Designing an antibody Fv against a Nonomuraea Ig-like domain

A tryptophan in a loop, with a tyrosine beside it, was the landmark of this site on an Ig-like domain-containing protein from Nonomuraea. All the structures and binding effects here were computed, and none was measured.

The target sequence was: MVGWCIAVLGAAMLAAPSTQAAGGYICVTGEFSQGRVSAENCAGNGLRDVTVIIWYGDAGTYTCRNATFYPLASHLEATGCAV

The starting design was: VH: QVQLVQSGAEVKKPGSSVKVSCKASGGTFGGYPVSWVRQAPGQGLEWMGWIIAKYGITNYAQKFQGRVIITADESSNTAYMELNSLKSEDTAVYYCAKPRQRVRMDSDAPPPFAMDIWGQGTMVTVSS VL: DIVLTQTPLSLPVSLGDQASISCRSSQSLEQFEFFIQLHWYLQKPGQSPKLLIYKASNRASGVPDRFSGSGSGTDFTLKISRVEAEDLGVYFCSQLQLQLHTTFGAGTKLELK

Modelled complex:
Amino acid sequence: MVGWCIAVLGAAMLAAPSTQAAGGYICVTGEFSQGRVSAENCAGNGLRDVTVIIWYGDAGTYTCRNATFYPLASHLEATGCAV
Amino acid sequence: QVQLVQSGAEVKKPGSSVKVSCKASGGTFGGYPVSWVRQAPGQGLEWMGWIIAKYGITNYAQKFQGRVIITADESSNTAYMELNSLKSEDTAVYYCAKPRQRVRMDSDAPPPFAMDIWGQGTMVTVSS
Amino acid sequence: DIVLTQTPLSLPVSLGDQASISCRSSQSLEQFEFFIQLHWYLQKPGQSPKLLIYKASNRASGVPDRFSGSGSGTDFTLKISRVEAEDLGVYFCSQLQLQLHTTFGAGTKLELK
């Protein structure tokens, strides 16, 4: 990802937000309804603008604006999702 | 499909460390978990952990927590398993494994944590 | 953690026999749709393991139809309708647990009498 300070140097006198690869999750099962994803056995990271891949159930690749990940249950709740 | 090609056999002394490599050939890891599994001579399979290189996340079996470090270098399509403070009971064949890339989401396929593609194995012998 | 208990540990057969291998989970797998995470592997002598059955009953690509898997809850079975020489080796069941850890059974060695 963009990791050199030249992007930071373009904003060197101002703190620039770090640029990272978009976050995402791979989930074994999940449901999609009304812009929401509820998914199980997920691995990944990210809280905003994440890609969610659901393997079974409502299988597909979703782009979601917000995500809450529950690591002990490996459970994901995401909102603002579209196919 | 991707093939997983592992580094060669190693002989190590107790108390040392080993780092086994696993290179994806003919593709990438695809944002899927790469698991490490070992098998002591005449024994069963023992899961050690996995890494999802795309997201930089790891997961370790409780038994190996604190001794194993799993890493990856996406630019070279290579994952690594490092086991520290080796003991004779760490003598085993070490495998990497990953799920098959799913081409069509509307077709049935093994799930993302299944180990469909396996490396050839790396024998690590720990002896005085 | 979930413990997978395989029986028998050794299964001597003659070629052409039916064979049945059991994998029992210490917890019900249906409660969390964990049957999706129950898989069978075959390791032939001198080879890496190979995925044989996934999601309890689905044959992996290239697996002959003499292999079948079944089960639910805590009890799962792999059957071979007519054992051939290339079927000899060690069969492992596996299950993905919560927090995405994998557990293997101890293995069942299918061998000639």
């Amino acid at each position: 990802m963009v990791g050199w300070c030249i992007a930071v140097l373009g904003a060197a006198m101002l703190a620039a937000p770090s640029t990272q690869a978009a976050g995402g999750y791979i989930c074994v099962t999940g449901e999609f309804s009304q812009g929401r994803v509820s998914a199980e056995n997920c691995a990944g990271n990210g809280l905003r603008d994440v890609t969610v891949i659901i393997w079974y159930g409502d299988a597909g690749t979703y782009t979601c604006r917000n995500a809450t990940f529950y690591p002990l249950a490996s459970h994901l709740e995401a909102t603002g999702c579209a196919v | 499909q991707v093939q997983l090609v592992q580094s060669g056999a190693e002989v190590k002394k107790p108390g040392s460390s080993v780092k086994v490599s696993c290179k994806a050939s003919g593709g990438t890891f695809g944002g899927y978990p790469v698991s490490w599994v070992r098998q002591a001579p005449g024994q069963g399979l023992e899961w050690m952990g996995w890494i999802i290189a795309k997201y930089g996340i790891t997961n370790y079996a409780q038994k190996f927590q604190g001794r194993v470090i799993i890493t990856a270098d996406e630019s070279s399509n290579t994952a690594y398993m490092e086991l520290n403070s080796l003991k004779s009971e760490d003598t085993a064949v070490y495998y990497c494994a990953k799920p098959r890339q799913r081409v069509r989401m509307d077709s049935d396929a093994p799930p993302p944590f299944a180990m469909d593609i396996w490396g050839q194995g790396t024998m690590v012998t720990v002896s005085s | 953690d979930i413990v997978l208990t395989q029986t028998p540990l050794s299964l001597p057969v003659s070629l052409g026999d039916q064979a049945s291998i059991s994998c029992r989970s210490s917890q019900s797998l249906e409660q969390f749709e964990f049957f999706i995470q129950l898989h069978w592997y075959l390791q032939k002598p001198g080879q890496s393991p190979k995925l044989l059955i996934y999601k309890a009953s689905n044959r992996a690509s290239g697996v002959p139809d003499r292999f079948s898997g079944s089960g639910s809850g805590t009890d799962f079975t792999l059957k071979i309708s007519r054992v051939e020489a290339e079927d000899l080796g060690v069969y492992f069941c596996s299950q993905l647990q919560l927090q995405l850890h994998t557990t293997f059974g101890a293995g069942t060695k299918l061998e000639l009498k």

HC and LC mark the binder's heavy and light chains, each numbered sequentially, and residues without a chain label belong to the target. At the start, CDR-H3 lay over W55 and Y56, CDR-H2 faced G24 and A43 to N45, and CDR-L3 reached N41, A43 and S74.

1. We began with HC R102→H in CDR-H3, where arginine lay against W55 and hydrogen-bonded to its backbone. Predicted binding was equivalent to that of the start, which we kept. Histidine made no lasting contact, and HC A109 lost its backbone bond to Y56, while LC Q99 gained one to N41. The arginine's contacts therefore seemed dispensable.

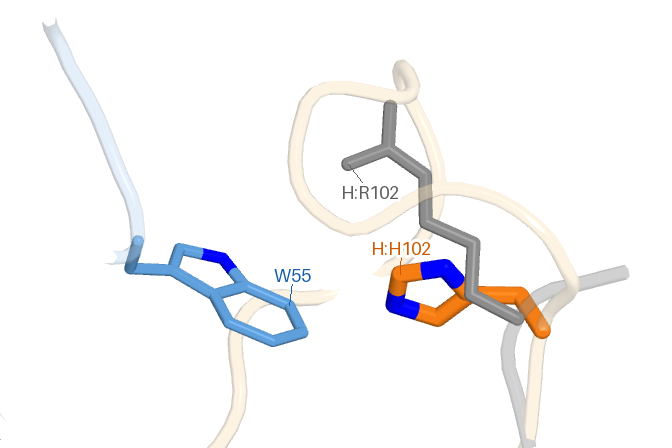
HC R102→H beside W55, with the old side chain gray, the new one orange and the target blue. In every panel, a dashed line is a polar contact in that particular model; the discussion ignores those that don't recur across predictions.

2. LC L100→K replaced a CDR-L3 leucine resting on N41 and A43. It left the predicted hold looser, and we dropped it. Lysine kept those contacts, reached C42 and hydrogen-bonded to N41, but the new bonds may not have repaid the cost of drawing a charge out of water.

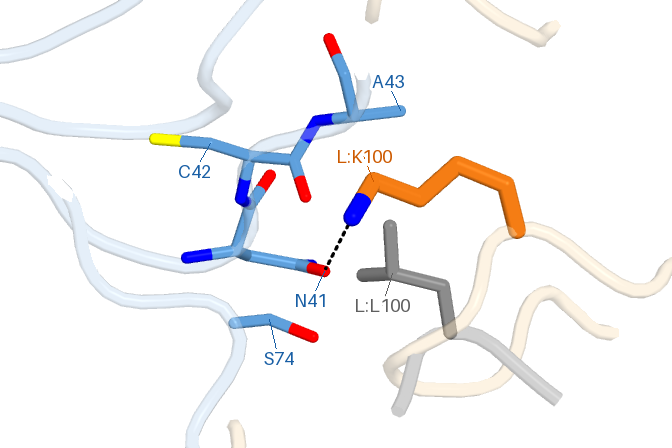
LC L100→K with N41, C42, A43 and S74.

3. HC I52→V shortened a CDR-H2 residue that only grazed A43. Think of this one as a predicted upgrade: it became the best design so far. Valine met I26, as did HC P33, suggesting that one less carbon let the loops settle around that hydrophobic side chain.

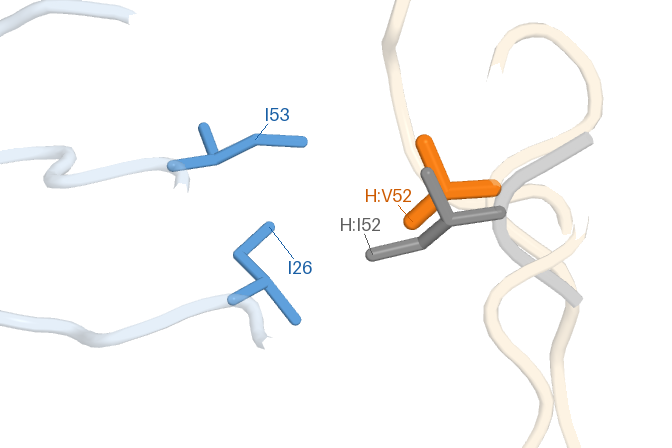
HC I52→V with I26 and I53.

4. LC K55→Q changed a CDR-L2 lysine that now just brushed Y56. Against the best design so far, it computed as worse and was discarded. Glutamine brushed Y56 too, and HC P33 lost I26. The local contacts offered little explanation.

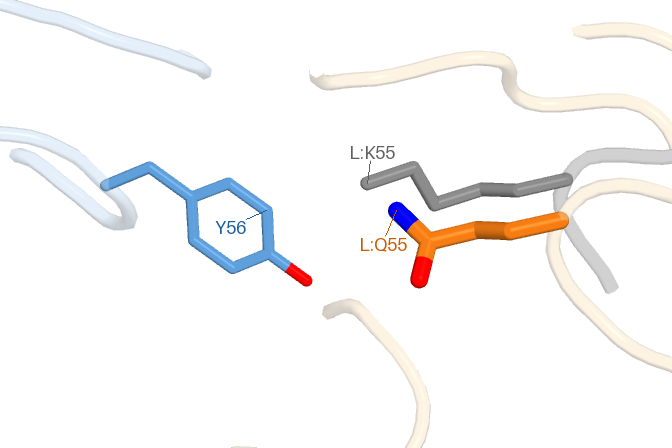
LC K55→Q beside Y56.

5. HC Y32→F removed the hydroxyl from a CDR-H1 ring lying against W55. The modelled grip weakened, so tyrosine stayed. Phenylalanine still met W55, but HC P33 lost I26, HC P111 lost Y56 and LC F35 lost T29. The cost seemed to come from a wider shift in the fit.

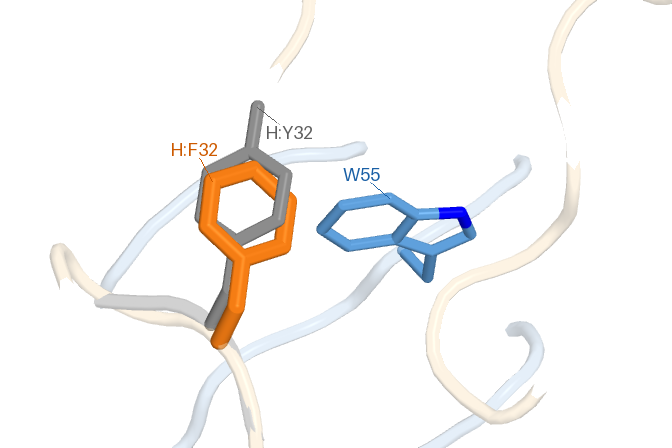
HC Y32→F beside W55.

6. HC P112→G took away a CDR-H3 proline that rested on W55. This was a predicted downgrade, and we set it aside. Glycine hardly reached W55, and although HC F113 picked up that contact, HC V52 lost I26 and HC P111 lost Y56. Proline probably supplied both nonpolar surface and a stiff backbone.

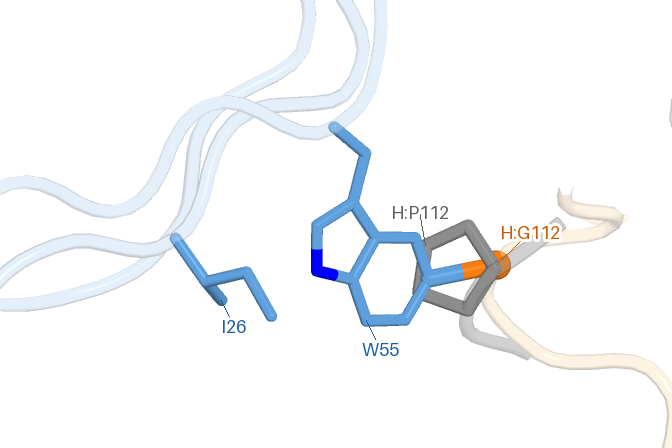
HC P112→G with I26 and W55.

7. HC W50→N replaced the CDR-H2 tryptophan spanning I26 and A43. The computed result was far worse, and tryptophan stayed. The binder adopted a different pose, with asparagine hydrogen-bonded to Y56. The broad ring had probably anchored the original arrangement in a way a small amide could not.

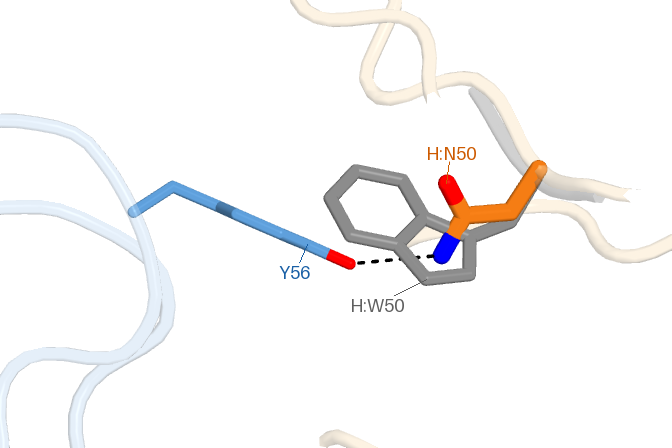
HC W50→N with Y56.

8. LC L98→K altered a CDR-L3 leucine in contact with S74. It loosened the predicted hold and was not kept. The new residue made a backbone hydrogen bond to N41, but HC P33 lost I26, HC Y55 lost T61 and LC Q99 lost a bond to the P71 backbone. Those scattered losses may have outweighed the gain.

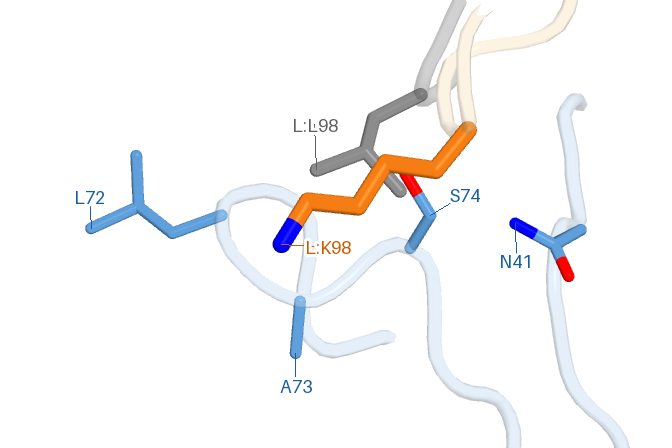
LC L98→K with N41, L72, A73 and S74.

9. HC P111→I exchanged the CDR-H3 proline lying against Y56. It counted as a downgrade in predicted binding, so proline remained. Isoleucine found no stable contact, and HC R102 lost its bond to W55, though LC F32 reached N41. Proline's shape apparently mattered more than hydrophobicity alone.

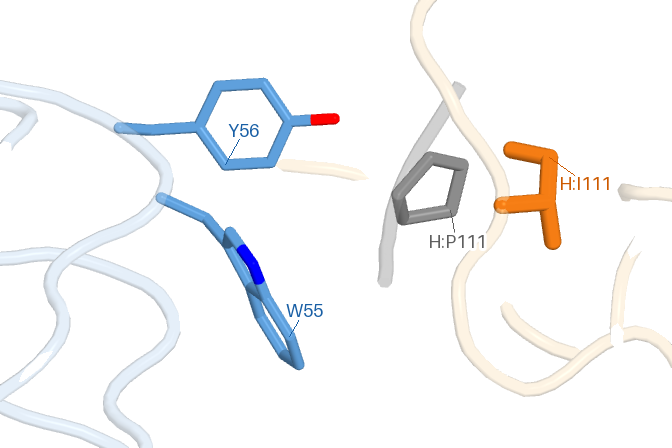
HC P111→I with W55 and Y56.

10. HC Y55→L changed a CDR-H2 tyrosine touching T51, I53 and T61. It computed as better and became the best design so far, with HC V52 retained. Leucine gave up T61, kept T51 and I53, and added G24, Y25 and I26. HC I57 also gained G44, while LC L100 lost I26. A compact, branched side chain seemed to nest into these strands better than a flat ring.

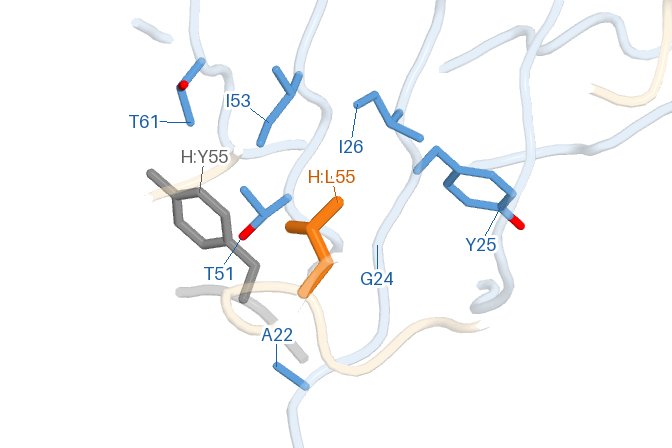
HC Y55→L with G24, Y25, I26, T51, I53 and T61.

11. HC Y32→A and HC A109→L came together. The tyrosine had touched W55, and the CDR-H3 alanine had bonded to Y56 through the backbone. The pair tightened the predicted hold, and both were carried forward in the best design so far. Alanine still met W55, while leucine kept the Y56 bond and added contact with W55. HC P99 reached W55 too, as HC R102 left it and HC M105 left A59. Shrinking one side chain may have made room for the other, but neither mutation could be credited alone.

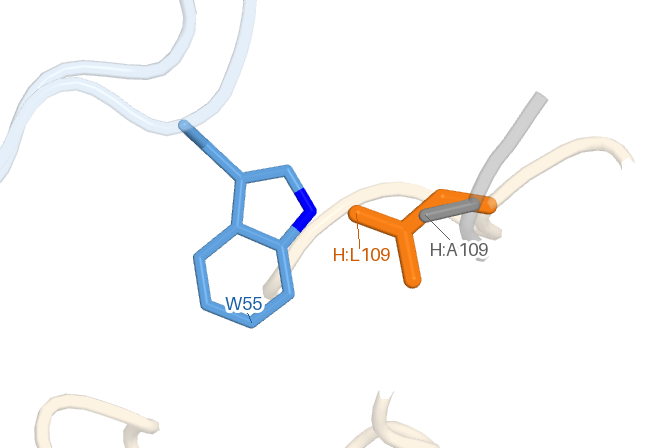
HC A109→L beside W55.

12. LC L98→R revisited a leucine that now touched A73 and S74, with backbone bonds to N41 and S74. Think of it as neutral for predicted binding, so leucine stayed. Arginine kept everything except the N41 bond, perhaps because its long stem could stand in for leucine. Positive charge alone thus seemed a poor explanation for the lysine result, although the background had changed.

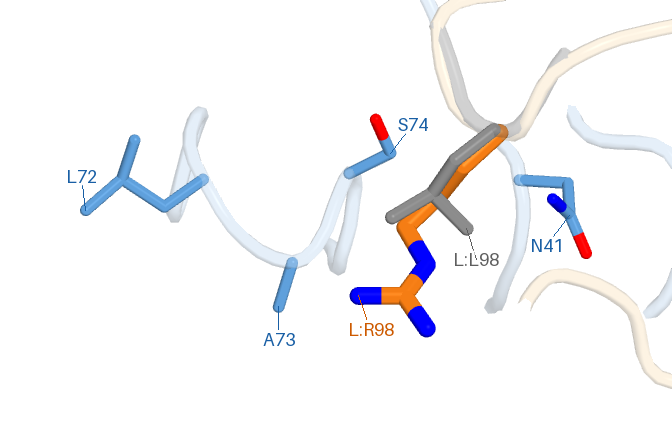
LC L98→R with N41, L72, A73 and S74.

13. HC A32→L and LC L98→M paired a change at the alanine touching W55 with one at the leucine contacting N41, A73 and S74. The variant computed as worse, and neither mutation was kept. HC L32 still met W55, which HC R102 regained, and LC M98 lost only the N41 bond. However, HC W50 lost I26, and HC I57 lost G24 and Y25. Either mutation might have unsettled CDR-H2.

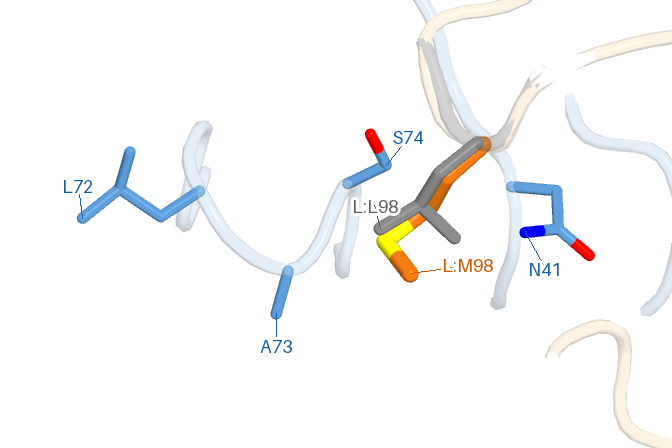
LC L98→M with N41, L72, A73 and S74.

14. LC F35→L replaced a CDR-L1 ring resting on T29. It left the predicted hold about as it was, and we kept phenylalanine. Leucine touched V28 and Y56 as well as T29, so either nonpolar shape seemed adequate, and the wider reach brought no evident benefit.

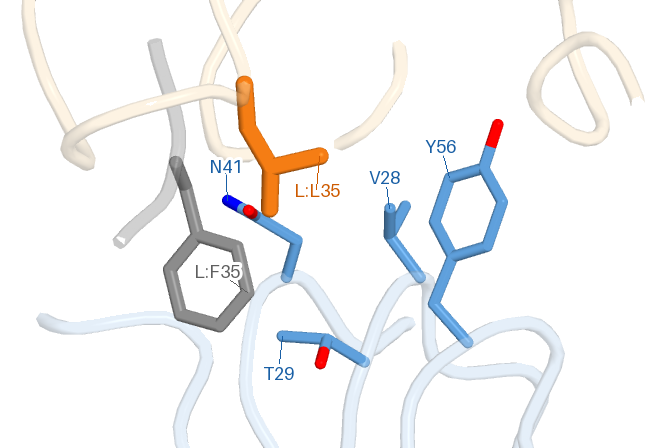
LC F35→L with V28, T29, N41 and Y56.

15. HC I57→E changed a CDR-H2 isoleucine lying across G24, Y25 and G44. This was a large predicted downgrade and was discarded. Glutamate only skimmed G24, G44 and N45, while HC L109 lost W55 and LC L98 lost A73. This flat, glycine-rich patch probably suited a nonpolar cover and offered a carboxylate no compensating charge.

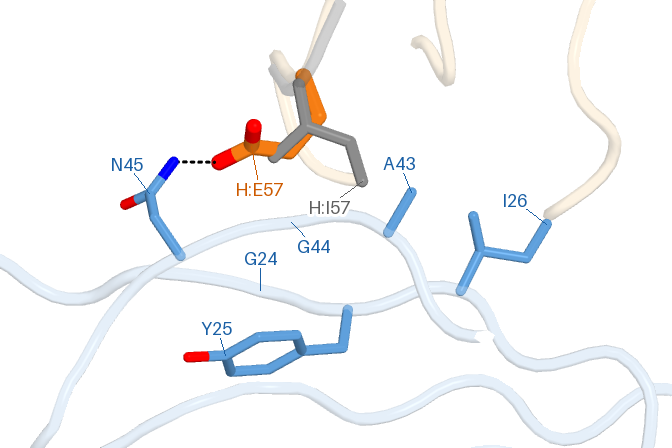
HC I57→E with G24, Y25, I26, A43, G44 and N45.

16. LC K55→L returned to the lysine at the fringe of Y56. Computed binding was worse, so lysine stayed. Leucine made no persistent contact. HC R102, HC P110 and HC F113 gained contacts around W55 and Y56, but HC L55 lost I26, HC I57 lost Y25 and HC L109 lost W55. Both replacements at this position removed a charge, which might have mattered indirectly, though the contacts did not establish that.

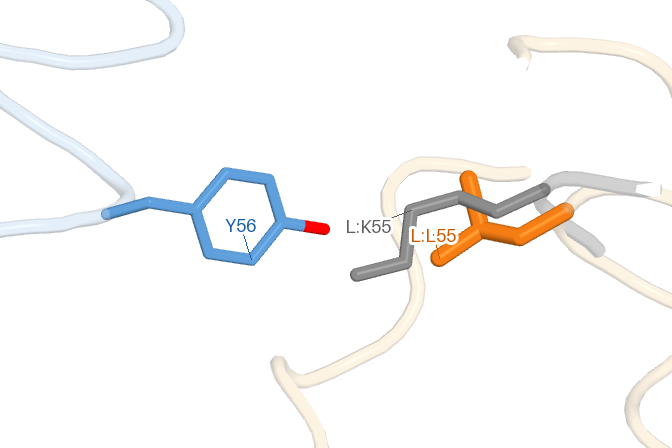
LC K55→L beside Y56.

17. HC P110→I altered a CDR-H3 proline with a backbone hydrogen bond to W55. The modelled hold was essentially unchanged, and proline was retained. Isoleucine preserved the bond, presumably because it did not depend on the side chain, while HC L109 took over from HC P111 against Y56.

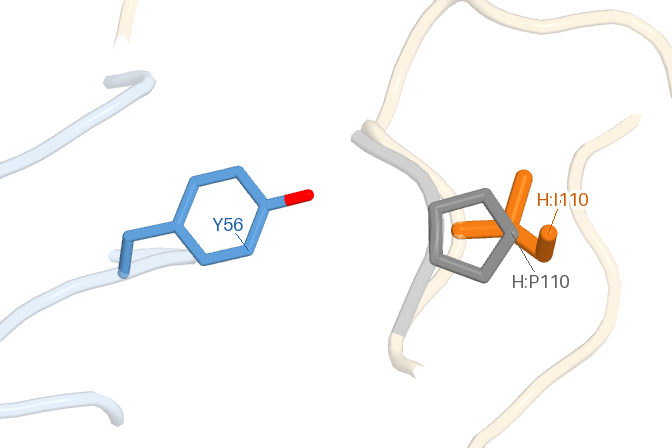
HC P110→I near Y56.

The best design overall was variant 11, carrying HC I52→V, HC Y55→L, HC Y32→A and HC A109→L. Its predicted binding was far better than that of the start, and its interface was modelled with confidence.

Its sequence was: VH: QVQLVQSGAEVKKPGSSVKVSCKASGGTFGGAPVSWVRQAPGQGLEWMGWIVAKLGITNYAQKFQGRVIITADESSNTAYMELNSLKSEDTAVYYCAKPRQRVRMDSDLPPPFAMDIWGQGTMVTVSS VL: DIVLTQTPLSLPVSLGDQASISCRSSQSLEQFEFFIQLHWYLQKPGQSPKLLIYKASNRASGVPDRFSGSGSGTDFTLKISRVEAEDLGVYFCSQLQLQLHTTFGAGTKLELK

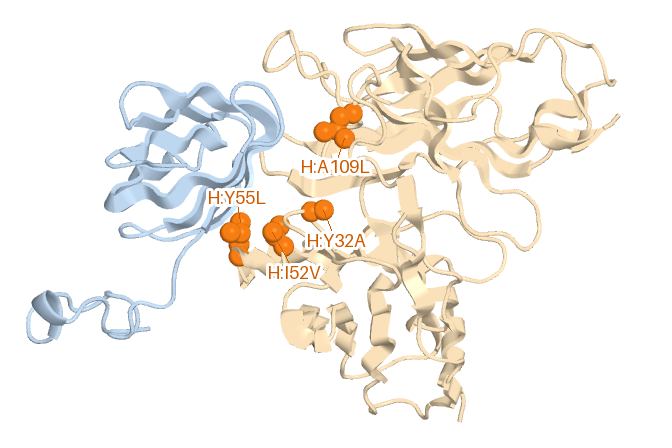
The whole final complex, with the target pale blue, the binder pale orange and the side chains that differ from the start as orange spheres.

So what did this target want? The predictions favored a close nonpolar fit over two patches. Across I26 and the nearby strands, they favored a broad aromatic ring at HC W50 and branched aliphatic side chains at HC V52, HC L55 and HC I57. Around W55 and Y56, they favored small HC A32 paired with larger HC L109, prolines at HC P111 and HC P112, and backbone hydrogen bonds from HC L109 and HC P110.

On the light chain, the predictions favored keeping LC L100 nonpolar and retaining LC K55, despite its slight contact. HC R102, HC P110 and LC F35 each tolerated the one substitute tried, while LC L98 accepted arginine but not lysine. Above all, the predictions argued against a small polar residue in place of HC W50 or a negative charge in place of HC I57, and a new hydrogen bond was no guarantee of better computed binding.